# Substitutions in an antibody Fv against a yeast Myb-like domain

The target is the Myb-like domain of the Negative RAS protein regulator protein from Saccharomyces cerevisiae.

Target sequence: SARQIRKKWKEPEDIAFITTIMNNSQLLTFVEYFKPMKNFWKKISKILFQQYGYERNSRQCHDRFKVLY

Starting antibody Fv: VH: QVQLVESGGGVVQPGRSLRLSCAASGFTFSDYHMHWVRQAPGKGLEWVAVIFPDGSKKYSVDSVKGRFTISRDNSKNTLFLQMNSLRAEDTAVYYCAKSIGAHGPVTTLDVWGQGTTVTVSS VL: QSVLTQPPSVSAAPGQKVTISCSGSSSDSISKLVSWYQQLPGTAPKLLIYDNNKRPSGIPDRFSGSKSGTSTTLGITGLQTGDEADYYCGTPSDTVPGIVFGGGTKLTVL

The two are predicted to dock like this:
Amino acid sequence: SARQIRKKWKEPEDIAFITTIMNNSQLLTFVEYFKPMKNFWKKISKILFQQYGYERNSRQCHDRFKVLY
Amino acid sequence: QVQLVESGGGVVQPGRSLRLSCAASGFTFSDYHMHWVRQAPGKGLEWVAVIFPDGSKKYSVDSVKGRFTISRDNSKNTLFLQMNSLRAEDTAVYYCAKSIGAHGPVTTLDVWGQGTTVTVSS
Amino acid sequence: QSVLTQPPSVSAAPGQKVTISCSGSSSDSISKLVSWYQQLPGTAPKLLIYDNNKRPSGIPDRFSGSKSGTSTTLGITGLQTGDEADYYCGTPSDTVPGIVFGGGTKLTVL
Repeated sequence: SARQIRKKWKEPEDIAFITTIMNNSQLLTFVEYFKPMKNFWKKISKILFQQYGYERNSRQCHDRFKVLY
Repeated sequence: QVQLVESGGGVVQPGRSLRLSCAASGFTFSDYHMHWVRQAPGKGLEWVAVIFPDGSKKYSVDSVKGRFTISRDNSKNTLFLQMNSLRAEDTAVYYCAKSIGAHGPVTTLDVWGQGTTVTVSS
Repeated sequence: QSVLTQPPSVSAAPGQKVTISCSGSSSDSISKLVSWYQQLPGTAPKLLIYDNNKRPSGIPDRFSGSKSGTSTTLGITGLQTGDEADYYCGTPSDTVPGIVFGGGTKLTVL
């Protein structure tokens, strides 16, 4: 497939991503204990774009969390 | 000292064009998202447009899509708003504003210019 | 697109406290960070509060912000005549990295 060149996560983007997760910490607790990860990462993805302008889909957000955590 | 200075406002007839400029100083202009926000006489604030640091992405409020184009020249530290097909309802003070931090939220505006007045009148 | 509702006006005497509310119209408003702007008569807006409750450098601590659910509140204590201004809340747009502003609140210090 014509896969796009992967955009690396740079430090400013990681800071925005971690900040977004922390500001939604009640949702993170919910994800840890009870609910499908898809809805949480869709919400993080949406906020990341709306507030910071970074375009990362829910899968990219989830994968990055696994790398950073 | 961070400073934004708008220019290019004036009185024009409906259907005409104007180009606003915003001269930036005191910060690394190319690191920041830049915005235009307008305020009609006696009314509240209305966001108009944003341009990303490298100019690669632009977004605007629906009421100006197809008529207004935001742009920037990072070599001259200047933000622009090309306003075509002007209407009476575009009459407002137009403010240039920068996002709060190179790495902070795009949609928080920490420094605003003094504004330039656009009046669209027959 | 979500609407931000503010009271049109509030008033109080010098030295007193006021609060100004900013209410979103949808559950998506819960996750959005809110900023507050002060516009003194005849001047450009000035950032007062960001990220719901943070103050930029130079903003005194008698200005505060808080958020609960879809509702956000600007608090001003020790009111001064110089606080007489229009106050706007703002949040990210629902779809793009743009801004939705509330309708504004005129503060009168009597």

The site centers on a helical stretch of the target bearing I47, F49, Q50, Q51 and Y52, followed by a loop with G53 and E55. The heavy chain covers the helix end and the loop, while the light chain lies along the helix. Residues are numbered sequentially along each chain, not by an antibody convention. All structures and outcomes here are computed predictions, not measurements.

## 1. Light-chain D94→H

Light-chain D94, in CDR-L3, makes a backbone hydrogen bond to target Q50. With histidine here, the variant ranks worse than the starting design, which remains the current lead. The new complex is too uncertain for its contacts to explain the decline.

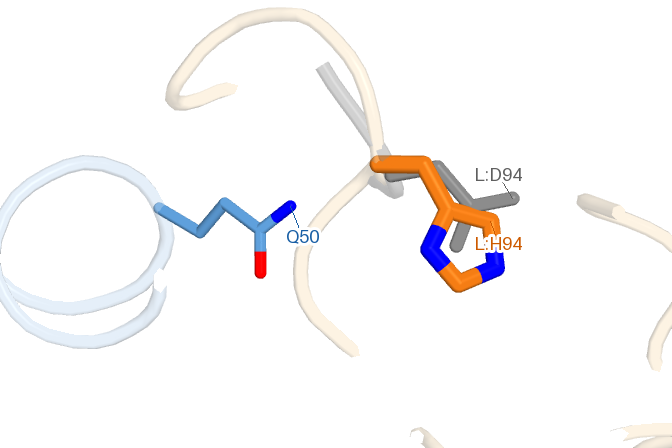
Light-chain D94→H beside target Q50, with the old side chain in gray, the new one in orange and the target in blue. These views use one predicted model apiece and draw its polar contacts as dashes; some don't hold up in repeat predictions, and the text doesn't count them.

## 2. Heavy-chain P105→F with light-chain S31→R, P92→M and D94→F

In the current lead, heavy-chain P105 rests against target Y52. Light-chain S31 meets target I47, light-chain P92 meets target Q50 and Q51, and light-chain D94 bonds to Q50.

The modelled interface deteriorates sharply, and no reliable pose emerges. All the replacements are larger, so crowding is plausible, but none can be singled out.

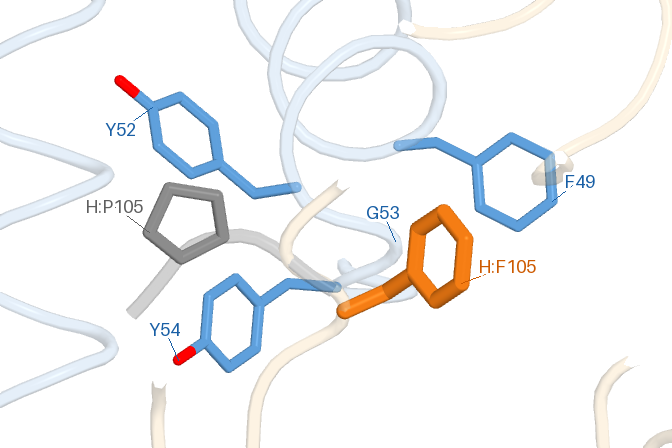
Heavy-chain P105→F with target F49, Y52, G53 and Y54, the old binder superimposed on the new pose.

## 3. Heavy-chain P105→F with light-chain K32→H, L33→K and D94→N

Heavy-chain P105 and light-chain D94 contact target Y52 and Q50, respectively. Light-chain K32 grazes target Q50 and Q51, while its neighbor L33 lies against Q51 and makes a backbone hydrogen bond to it.

This variant is a far poorer predicted binder and cannot be placed with confidence. Losing the proline's constraint on CDR-H3 could contribute to both this decline and the previous one, although neither variant isolates it.

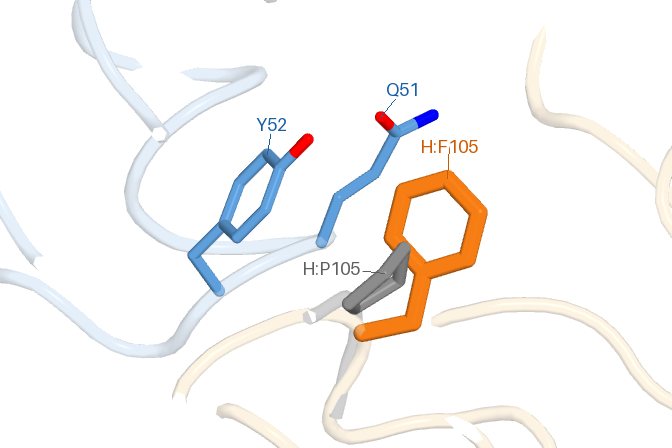
Heavy-chain P105→F beside target Q51 and Y52.

## 4. Heavy-chain K57→N

Heavy-chain K57, in CDR-H2, forms a salt bridge with target E55. Substituting asparagine is expected to hurt binding.

Asparagine still hydrogen-bonds to E55, but the charge pairing is gone. Contacts also shift elsewhere: light-chain D28, for example, trades its salt bridge with target K46 for a backbone hydrogen bond to target K43. The acidic E55 probably prefers a positive partner, though the wider rearrangement may share the blame.

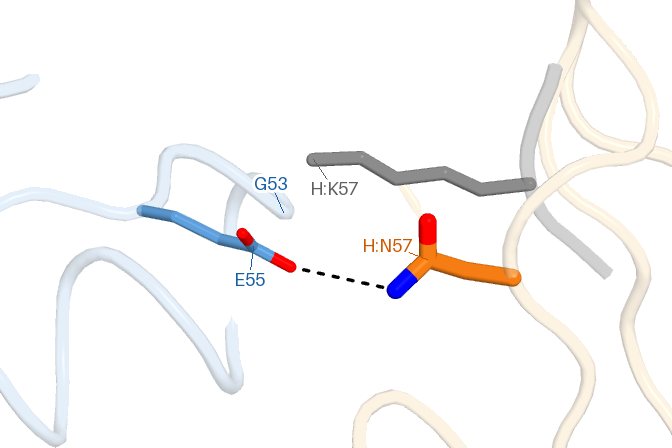
Heavy-chain K57→N near target G53 and E55.

## 5. Light-chain S31→R

Light-chain S31, in CDR-L1, sits against target I47. Arginine on its own ranks worse, leaving the starting design in the lead.

The pose is too doubtful to interpret. One possibility is that a long, positive side chain fits poorly so close to the helix bearing target K43 and I47.

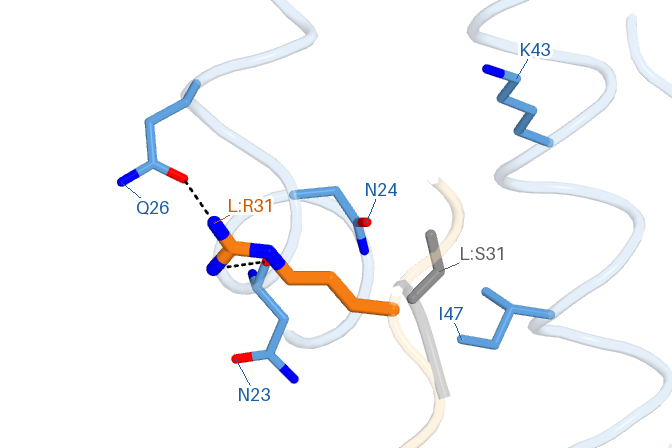
Light-chain S31→R among target N23, N24, Q26, K43 and I47.

## 6. Light-chain S31→G

The same serine, lying against target I47, now loses its side chain. The modelled interface improves, and this variant becomes the current lead.

Glycine only brushes target N23, N24, K43 and I47. Next door, light-chain K32 gains a hydrogen bond to target Q50, while light-chain P97 loses contact with target G53. Together with the arginine result, this suggests that a small or flexible residue lets CDR-L1 settle more favorably.

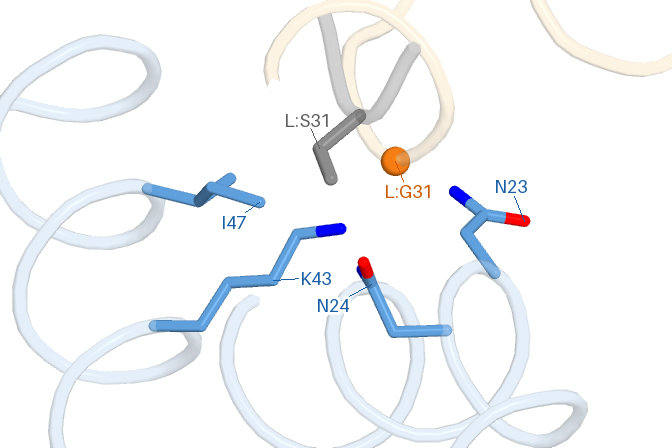
Light-chain S31→G with target N23, N24, K43 and I47.

## 7. Light-chain K32→L

Light-chain K32 now lies against target I47 as well as bonding to Q50. Leucine gives a better predicted binder and joins G31 in the current lead.

It keeps the I47 contact and gives up the hydrogen bond, while light-chain S93 gains a backbone hydrogen bond to target Q50. A nonpolar side chain is a natural partner for isoleucine, and the new bond may offset the lost one.

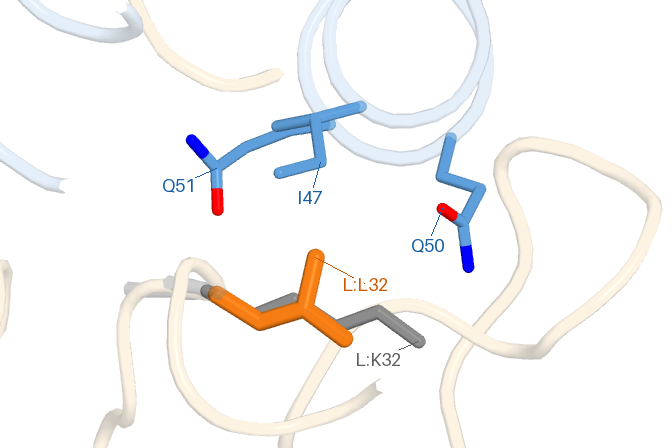
Light-chain K32→L beside target I47, Q50 and Q51.

## 8. Heavy-chain M34→V

Heavy-chain M34, in CDR-H1, makes no consistent contact with the target. The valine variant ranks about the same and is not retained. Valine has no lasting contact either, which probably explains the indifference.

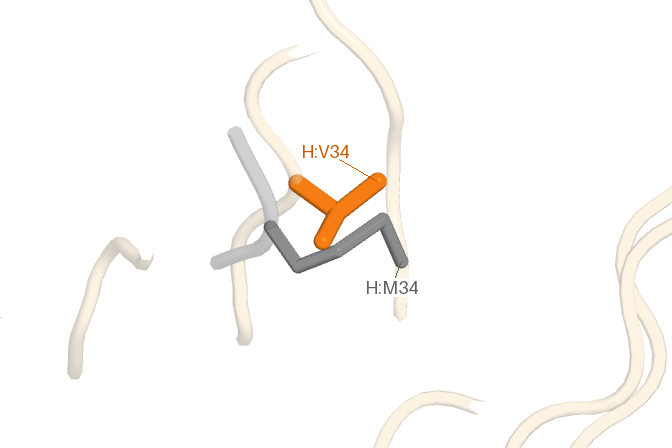
Heavy-chain M34→V, with no target residue near enough to show.

## 9. Heavy-chain Y59→V and T107→S with light-chain G31→H and L33→Q

Heavy-chain Y59 leans on target F49, and heavy-chain T107 skims target Q50 and Q51. Light-chain G31 has only glancing contacts, whereas light-chain L33 holds target Q51 through packing and a backbone hydrogen bond.

Together the substitutions are expected to hurt binding greatly. Valine loses F49, and serine and glutamine make only faint contacts. Histidine presses against target L27 and I47, light-chain L32 moves from I47 to Q50, and light-chain S93 and D94 lose their backbone bonds to Q50. Lost aromatic packing and renewed bulk at light-chain position 31 are both plausible causes, but they cannot be separated.

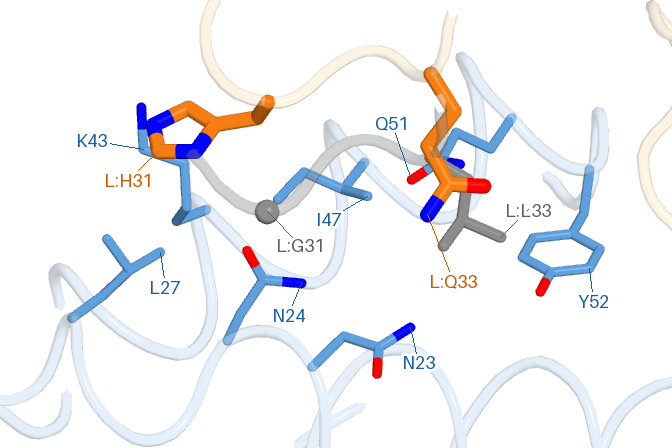
Light-chain G31→H and L33→Q with target N23, N24, L27, K43, I47, Q51 and Y52.

## 10. Heavy-chain V106→I

Heavy-chain V106, in CDR-H3, shares a backbone-to-backbone hydrogen bond with target Q51 and rests on Y52. Predicted binding is essentially unchanged, so the current lead keeps valine.

Isoleucine preserves both interactions. The bond does not involve the side chain, and the extra carbon apparently adds little.

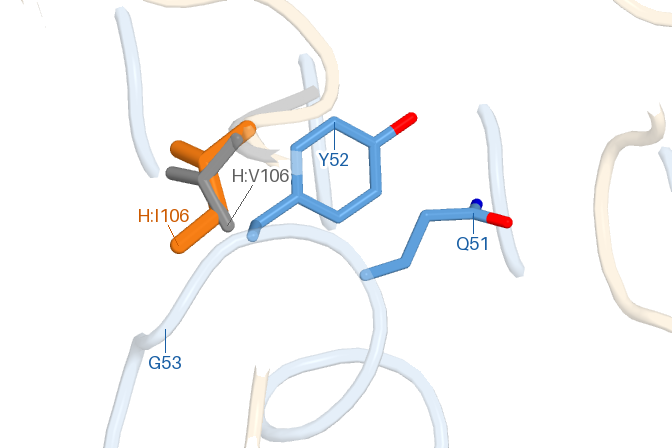
Heavy-chain V106→I beside target Q51, Y52 and G53.

## 11. Light-chain T95→G

Light-chain T95, in CDR-L3, just reaches target F49. The modelled interface neither improves nor deteriorates appreciably, and the current lead stands.

Glycine lightly touches target K46, F49 and Q50. Among other shifts, light-chain D94 exchanges its backbone bond to Q50 for a salt bridge with K46, so gains and losses may cancel.

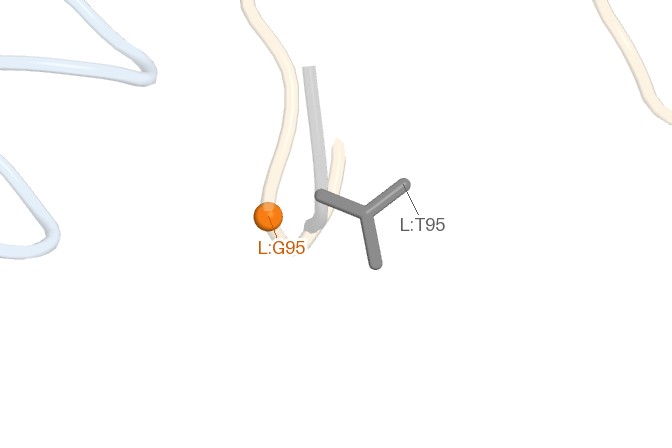
Light-chain T95→G, with no target residue close enough to draw.

## 12. Heavy-chain V106→I with light-chain L32→K, L33→F and T95→G

Heavy-chain V106 engages target Q51 and Y52. Light-chain L32, L33 and T95 contact target I47, Q51 and, faintly, F49, respectively. The combination ranks better, and all its substitutions pass into the current lead.

Phenylalanine keeps the Q51 interactions and extends to target T19 and N23 on another helix. The restored lysine touches I47 and bonds to Q50 again. Light-chain S27 and I30 gain backbone hydrogen bonds to target K43, as does light-chain G31 to target N24. In exchange, light-chain D28 loses its salt bridge, and light-chain S93 and D94 lose their bonds to Q50. The ring's reach is an attractive explanation, but this variant alone cannot assign credit.

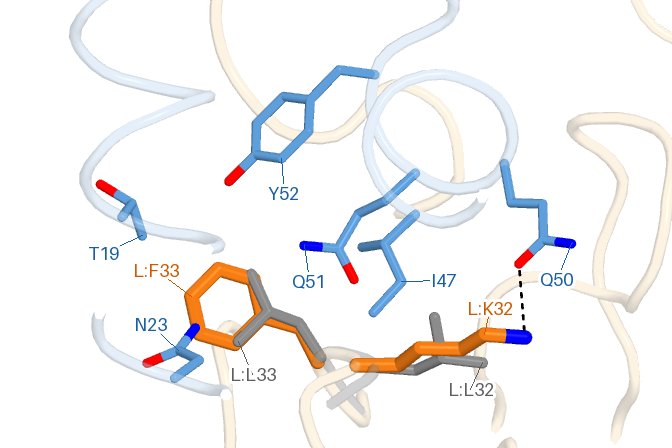
Light-chain L33→F and L32→K with target T19, N23, I47, Q50, Q51 and Y52.

## 13. Light-chain F33→L

Light-chain F33 spans target T19, N23 and Q51. Returning it to leucine makes a poorer predicted binder, so phenylalanine stays.

Leucine holds Q51 but no longer packs against T19 or N23. The bond from light-chain S27 to target K43 disappears, as does the contact of heavy-chain P105 with Q51. This single reversal supports a contribution from the ring, probably because it bridges two target helices.

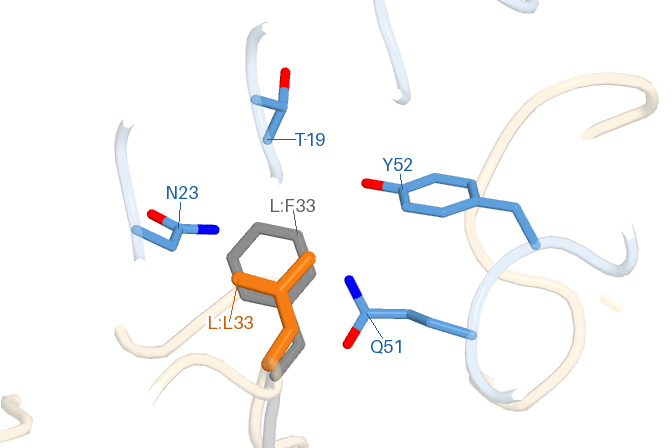
Light-chain F33→L among target T19, N23, Q51 and Y52.

## 14. Heavy-chain I106→L

Heavy-chain I106 pairs its backbone with that of target Q51 and lies against Y52. The leucine variant ranks roughly level with the current lead and is not adopted.

Leucine retains both interactions and adds packing against Q51. CDR-L3 gains contacts with target F49 and Q50, while CDR-L1 loses its backbone bonds to target K43 and N24. The position appears to tolerate differently branched aliphatic side chains.

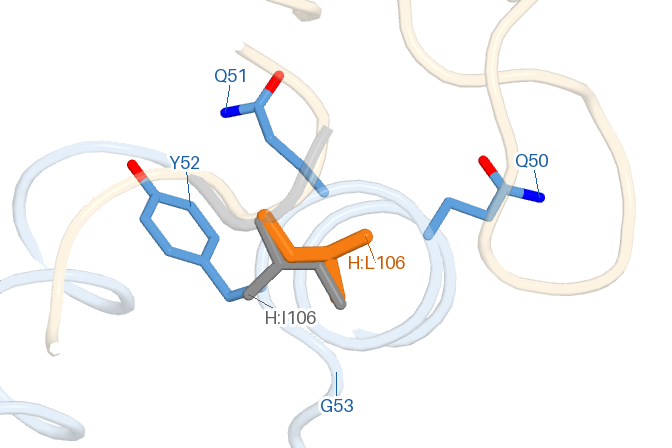
Heavy-chain I106→L beside target Q50, Q51, Y52 and G53.

## The final design and what the target wants

Variant 12 is the best overall. It differs from the start by heavy-chain V106→I and light-chain S31→G, L33→F and T95→G. It ranks far better than the starting design, and its interface is predicted with moderate confidence.

Final sequence: VH: QVQLVESGGGVVQPGRSLRLSCAASGFTFSDYHMHWVRQAPGKGLEWVAVIFPDGSKKYSVDSVKGRFTISRDNSKNTLFLQMNSLRAEDTAVYYCAKSIGAHGPITTLDVWGQGTTVTVSS VL: QSVLTQPPSVSAAPGQKVTISCSGSSSDSIGKFVSWYQQLPGTAPKLLIYDNNKRPSGIPDRFSGSKSGTSTTLGITGLQTGDEADYYCGTPSDGVPGIVFGGGTKLTVL

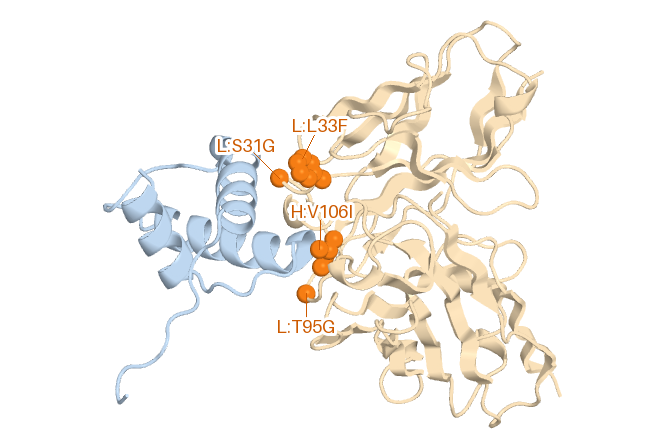
The final complex, with the target in pale blue, the binder in pale orange and side chains that differ from the start as orange spheres.

The predictions favor a binder that grips the target from F49 to E55. On the heavy chain, aromatic F52 and Y59 cover target G53 and F49, and P105 rests on target Q51 and Y52, though none of these is varied alone. Heavy-chain position 57 does better with positive lysine than with asparagine opposite target E55. Heavy-chain position 106 bonds through its backbone to target Q51 and accepts valine, isoleucine or leucine.

On the light chain, the predictions favor glycine at 31 and phenylalanine at 33, whose ring reaches target T19 and N23. Position 32 meets target I47 with either leucine or lysine: leucine ranks better in the direct comparison, although the final design carries lysine. Light-chain P92 and P97 complete the packing over target F49 to Q51.

Substitutions predicted to hurt on their own, and so best avoided, include light-chain S31→R and D94→H and heavy-chain K57→N. Replacing heavy-chain P105 or Y59 also calls for caution, although that evidence comes only from combined substitutions.